Reshaping a minibinder for a Burkholderia GH32 domain protein

The starting design is a helical minibinder of 90 residues, and it has no well-defined place to sit on its target, a GH32 C-terminal domain-containing protein from the Burkholderia cepacia complex. Every verdict on binding here comes from a predicted interface, so structures and outcomes alike are computed, not measured.

Target: VDSATRALSAATRGVVQRLTVTIAPQHAARAGLIVRRSADGSIGTRIVYDTAKRTLTLDRSMSGATNFADTFSREHIVDLPLEHGQLRLEIVVDRGSVEVFANGGRVALTDLIFPPRDADRVAVFAEHGRATFSGLTVTQLEAGSDGHGACAAR

Starting binder: SEVERIYNQMRRDIENSSLPEEVKREMLEALDEIYRDAMAEPTPLLAVEAFMRGLNRRVEDFMDYSQEVPLIFYNAFEKAKAYRARLLRQ

Backbone model:
Amino acid sequence: VDSATRALSAATRGVVQRLTVTIAPQHAARAGLIVRRSADGSIGTRIVYDTAKRTLTLDRSMSGATNFADTFSREHIVDLPLEHGQLRLEIVVDRGSVEVFANGGRVALTDLIFPPRDADRVAVFAEHGRATFSGLTVTQLEAGSDGHGACAAR
Amino acid sequence: SEVERIYNQMRRDIENSSLPEEVKREMLEALDEIYRDAMAEPTPLLAVEAFMRGLNRRVEDFMDYSQEVPLIFYNAFEKAKAYRARLLRQ
């Protein structure tokens, strides 16, 4: 992916899902994923690696409802050096919960978001350069009885 | 238990809200189901994780009624998240 956002196929849409990916940021200034993304791209929760700062950010500033409390932080930022030029992510989306595990659990971030029901898309992105995404999987997890169910796993 | 304290506070927050009485009843019923399912788990860690999942899965049912709903759920979720973090350090 080179200085672009790429929406993933309709088969990857869901609100209860597990994603895995290895990212090689290379020369991109930032690279990552967007989960719970709306069709028009105006809503989304971003998982962002900043190459120069060597940080991983869970960014919920455009994730849906955000203005109900002054204490609702928009970003959670942690230091994350690359391992062999790469980072490995496991992301668990469970409706309004997003958990991110990096490099086998070295880093873990968990946030609550309040997105619209129809924000069910996934995208990958790179900014100001090319990043490589490998081993990308999206597994739909079985939803409970209380809402829009994802398809069976895979 | 910590999950019980969070549950009791969330019940009070719902009862004290300005939501219509029918909405309050529906939210309290949902919360009671969430709590029951959480307390069926065999460990404190599994219980708090089940409680957090339940909150997250049910907020969509109510969030359109008022900005009080996301606030009530967010406050309970953040307390549960802090408790889970404490358990994981053990």

At each step a script makes one or more swaps in the incumbent, the best design so far. Residues belong to the binder unless marked as the target's.

The first step is P70->T in helix 4, where the proline has no reliable contacts yet. Predicted binding is about the same, so proline stays. The threonine lies against target F68 and F114, but reaching these aromatic rings brings no evident advantage.

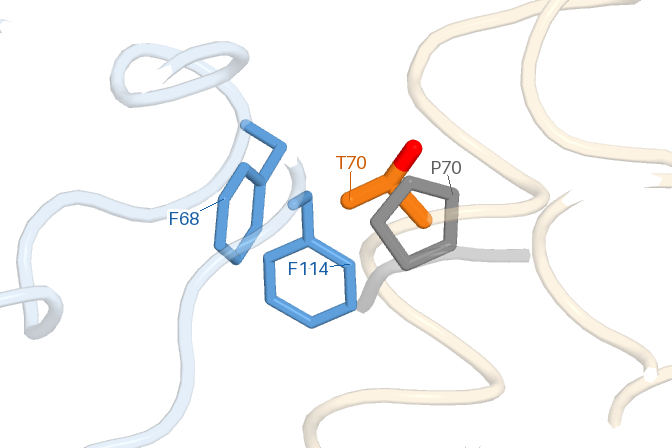
P70->T with target F68 and F114, showing the old side chain in gray, the new one in orange and target residues in blue. Dashes in these pictures mark polar contacts in a single prediction; the text goes by what most predictions agree on, which may be fewer bonds.

Next, N56->S + E60->P + Q67->G replaces two polar residues in helix 3 and one in helix 4, none with a known partner. The prediction hardly moves. Proline and glycine usually weaken helices, but the binder remains unplaced and may have little interface to lose.

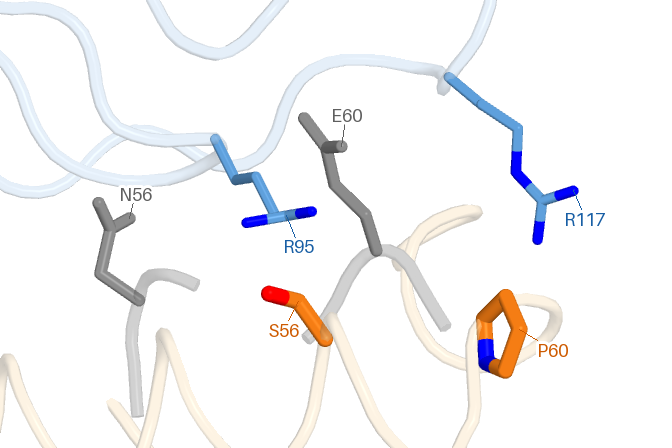
N56->S + E60->P with target R95 and R117, the old binder laid onto the new pose.

R57->W + M63->Y + R84->W puts large aromatics at three positions in helices 3 and 4, again without established contacts. There is no predicted gain or loss. The pose stays uncertain, so added bulk here appears insufficient to anchor it.

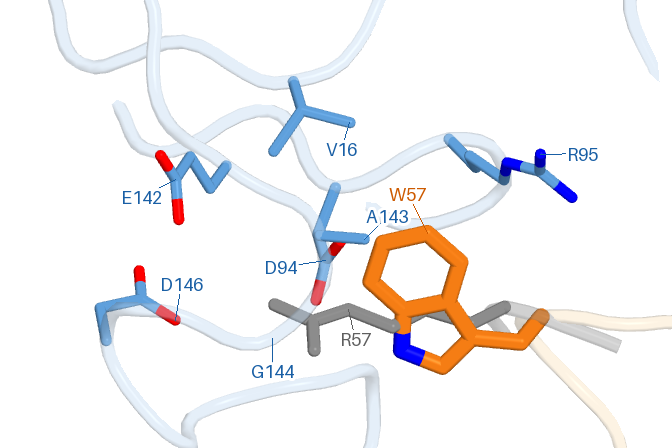
R57->W with nearby target residues, including D94, R95 and G144.

E60->D shortens an acidic side chain in helix 3 that has no assigned partner. The swap is predicted to be neutral. It preserves the charge, and the binder still does not settle.

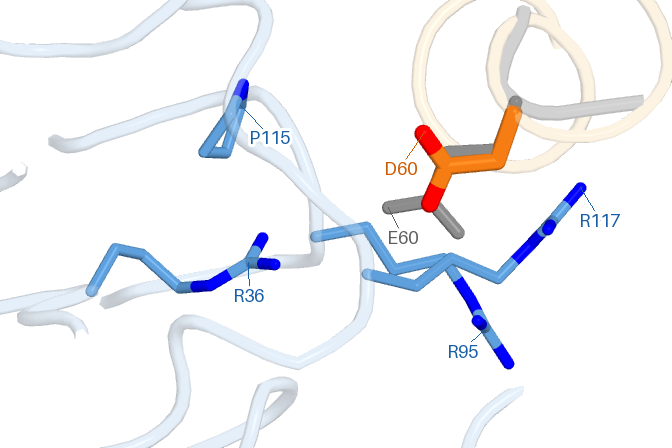
E60->D with target R36, R95, P115 and R117.

E60->K reverses the charge at the same position. This is predicted to destabilize the complex. Repulsion from target arginines is a possible cause, though neither design has a pose firm enough to show it.

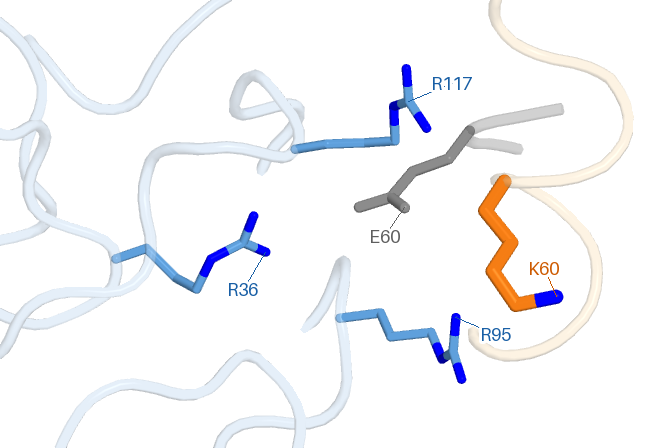
E60->K with target R36, R95 and R117.

N56->L trades a helix 3 amide, its partners still unknown, for a hydrophobic side chain. Predicted binding stays level, and no dependable contacts emerge.

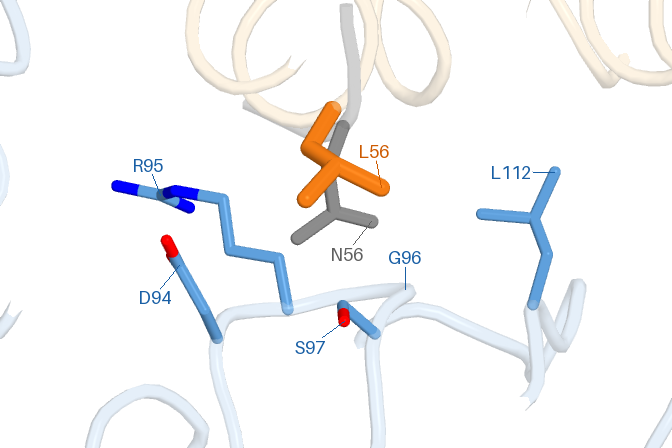
N56->L with target D94, R95, G96, S97 and L112.

Still on the unplaced starting design, D61->K + Y74->Q + F77->L flips a charge in helix 3 and removes two rings from helix 4. The result is a predicted loss. With no trustworthy pose, contacts cannot say which swap is responsible.

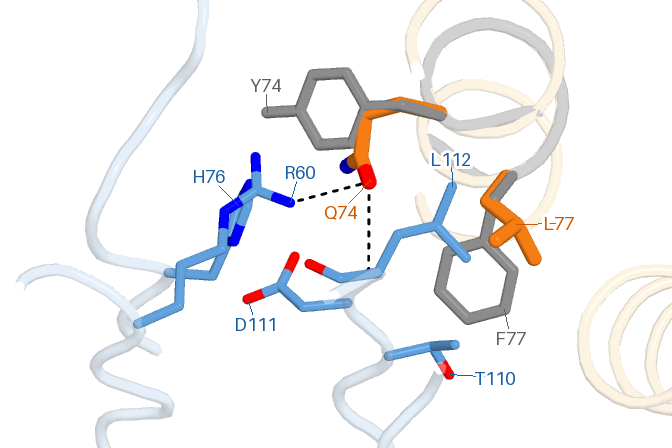
Y74->Q + F77->L with target R60, H76, T110, D111 and L112, the old binder laid onto the new pose.

F77->L now comes alone, replacing a ring of uncertain contacts with a smaller hydrophobic group. It gives a large predicted gain and becomes the incumbent. The binder takes a defined pose, with L77 against L112 on a target strand, Y74 among the target's loop phenylalanines, and D61 paired with target R117. Leucine may fit this arrangement more easily. Its benefit in the previous step was presumably overridden by the swap at 61, 74 or both.

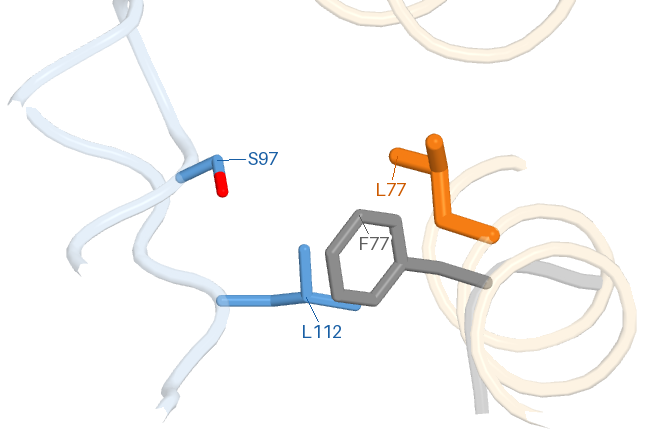
F77->L with target S97 and L112.

R53->N + D61->F + Y74->Q alters three interface residues. R53 grazes target D94, D61 forms a salt bridge with target R117, and Y74 rests on target F68, F72, L112 and F114. A large predicted loss follows, and the swaps are dropped. The defined pose disappears, plausibly because a charge pair and a well-packed ring go together, though their shares cannot be separated.

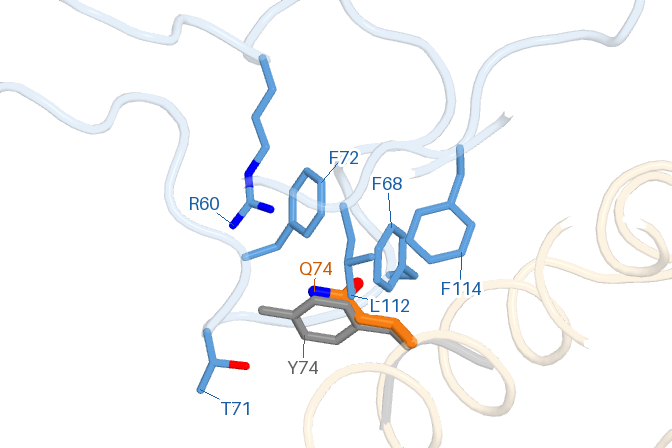
Y74->Q with target residues including F68, F72, L112 and F114, the variant laid onto the earlier design's pose.

E49->K reverses a helix 3 charge that makes no lasting contact with the target. It is predicted to stabilize the complex and is carried forward. The lysine has no steady partner either, but R53 gains a salt bridge to target D94 and the E60 backbone gains a hydrogen bond to target R117, while N56 loses its packing against target G96. The effect seems indirect, perhaps a better charge balance near acidic target residues.

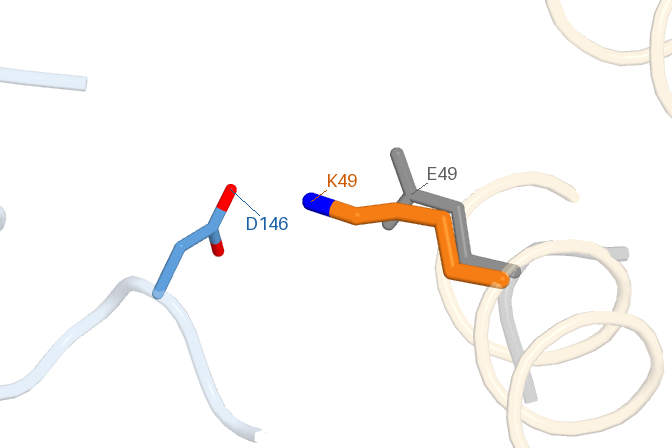
E49->K with target D146.

E60->P replaces a glutamate that now forms salt bridges with target R36 and R95, and meets target R117 through packing and a backbone hydrogen bond. The predicted loss is large, so glutamate stays. The variant cannot be placed reliably. Proline removes the charge that suits these loop arginines and probably distorts helix 3, which would matter more now that there is an interface to disrupt.

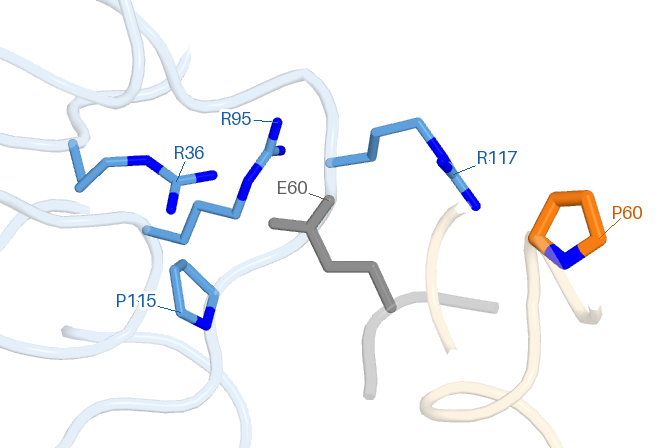
E60->P with target R36, R95, P115 and R117, the variant laid onto the earlier design's pose.

Next comes N56->S + L77->F + A85->R. N56 only brushes target D94 through S97, L77 leans on target L112, and A85 in helix 4 has no regular partner. Together they bring a predicted gain and a new incumbent.

The pose shifts. S56 nestles against target G96 and S97, hydrogen bonding to S97 and to the backbones of target D94 and G96. F77 covers target T110 and L112. The salt bridge to target D94 passes from R53 to R57, and the one to target R117 from D61 to D64, while Y74 leaves target L112. Small serine may let the helix approach the loop more closely, in a pose that accommodates phenylalanine at 77, but no swap is isolated here.

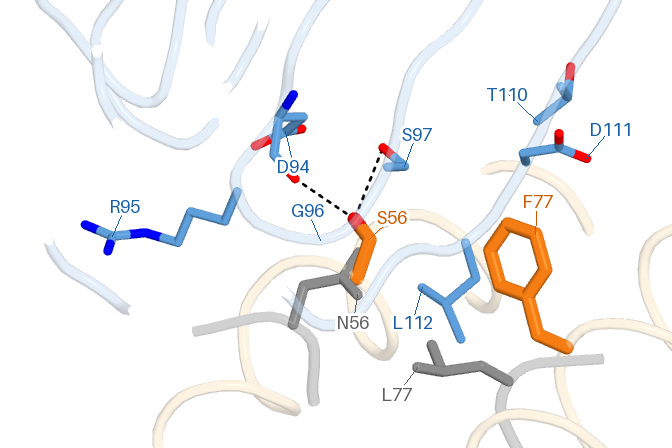
N56->S + L77->F with target D94 through S97 and T110 through L112.

In R53->F + L71->I + K81->A, the old R53 just reaches target D94 and L71 lies on target F68. K81 in helix 4 packs against target T110, hydrogen bonds to its backbone and pairs with target D111. The set is predicted to destabilize the complex strongly and is discarded. F53 finds target S97, T110 and H148, and I71 keeps target F68, but A81 loses contact. Y74 and R84 also lose hydrogen bonds. The new packing apparently cannot replace the polar links, although the blame may be shared.

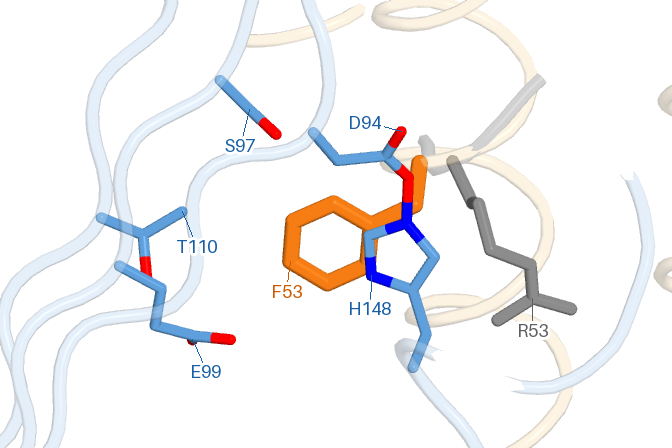
R53->F with target D94, S97, E99, T110 and H148.

V23->I enlarges a helix 2 residue away from the interface. The prediction is essentially unchanged, and valine stays. Isoleucine makes no steady contact either, and a new hydrogen bond from R57 to the backbone of target S145 brings no clear benefit.

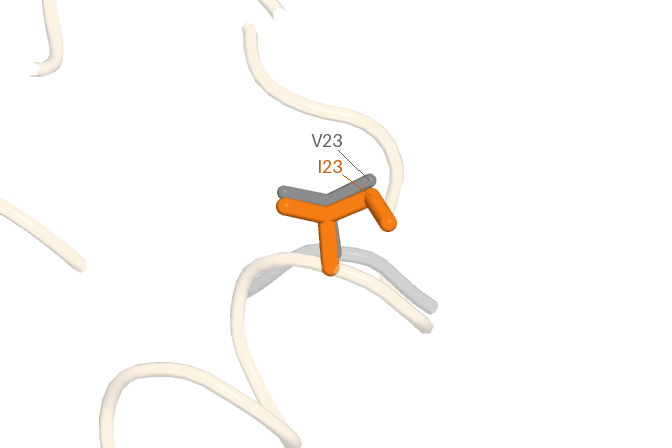
V23->I, with no target residue close enough to draw.

F73->Y + Y74->H + Y83->F exchanges three rings in helix 4. F73 skims target L112 and F114, and Y83 has no steady partner. Y74 packs against target F68, T71, F72 and F114 and hydrogen bonds to the backbones of target T71 and S73. A predicted gain makes this the incumbent. H74 keeps target F68 and F72 and hydrogen bonds to target T71, while the other two positions stay peripheral. A smaller polar ring may suit this loop, but the contacts do not clearly explain the gain.

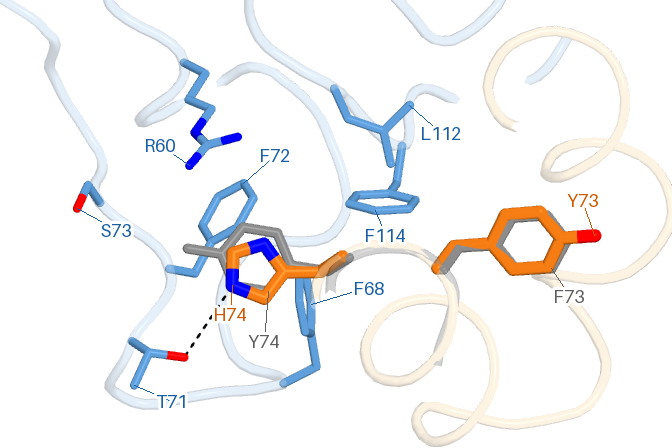
Y74->H + F73->Y with target residues including F68, T71, F72, L112 and F114.

Before E60->P + L71->A + Y73->F, the E60 backbone bonds to target R117, L71 touches target F68, and Y73 lightly meets target L112 and F114. The outcome is a large predicted loss, and the incumbent stands. P60 and A71 scarcely reach their partners, and S56 loses its hold on target D94 and G96. New contacts from F73 to target F114, K49 to target E99 and M52 to target G96 do not compensate. Proline is the likeliest cause, given its earlier effect alone.

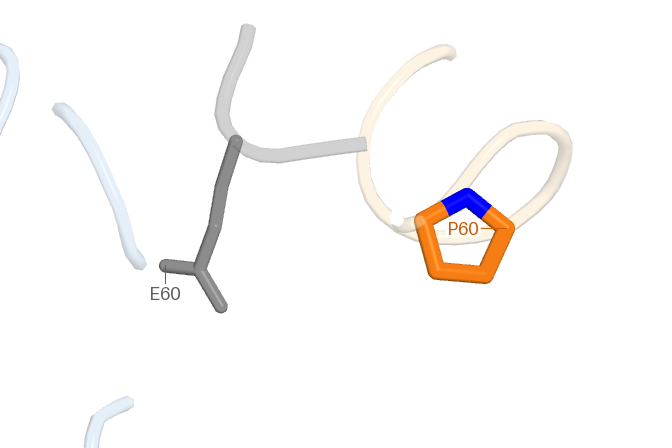
E60->P, the old binder laid onto the new pose, with no target residue close enough to draw.

L71->A by itself trims the leucine resting on target F68. Predicted binding holds steady, and leucine is retained. Alanine hardly reaches that ring, while F77 adds packing against target D111. The leucine contact seems dispensable, which strengthens the case against proline in the previous step.

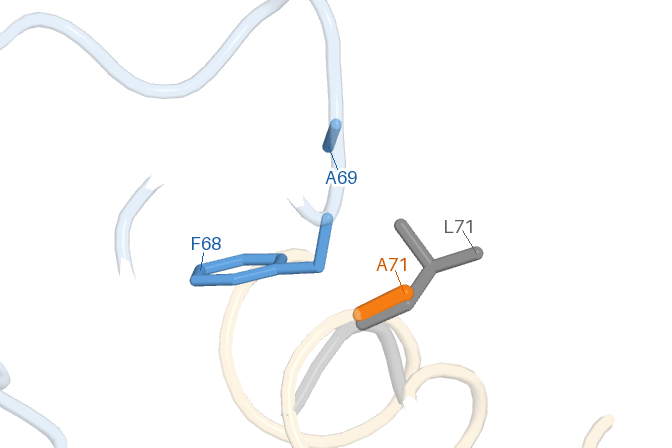
L71->A with target F68 and A69.

The best design overall carries E49->K + N56->S + F73->Y + Y74->H + Y83->F + A85->R, with position 77 back at phenylalanine. It shows a large predicted gain over the start and has a confidently modelled interface.

Final binder: SEVERIYNQMRRDIENSSLPEEVKREMLEALDEIYRDAMAEPTPLLAVKAFMRGLSRRVEDFMDYSQEVPLIYHNAFEKAKAFRRRLLRQ

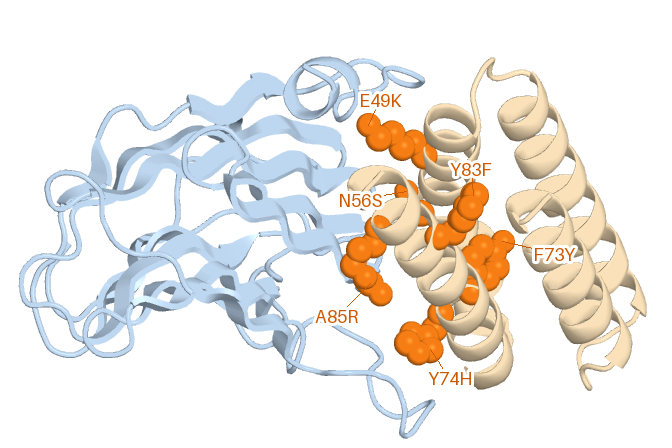
The final complex, with the target in pale blue, the binder in pale orange and side chains that differ from the start as orange spheres.

The predictions favor a binder that surrounds hydrophobic packing with matched charges. In helix 3, that means a small polar S56 against the target's G96 loop, a basic R57 for target D94, and acidic E60 and D64 near target R117. They also prefer lysine to glutamate at 49, despite its lack of a steady contact. V59, M63 and P70 supply nonpolar surface for target F114, while Q67, P70 and L71 meet target F68, though 71 tolerates alanine.

Further along helix 4, the predictions favor a ring that can hydrogen bond at 74, beside target F68, T71 and F72, and a hydrophobic residue at 77 over target L112, leucine or phenylalanine depending on the pose. Long basic side chains at 81 and 84 reach target D111 and E99 and hydrogen bond to target T110. The clearest things to avoid are proline or lysine at 60. Glutamine at 74 and alanine at 81 are also suspect, though each appears only alongside other swaps.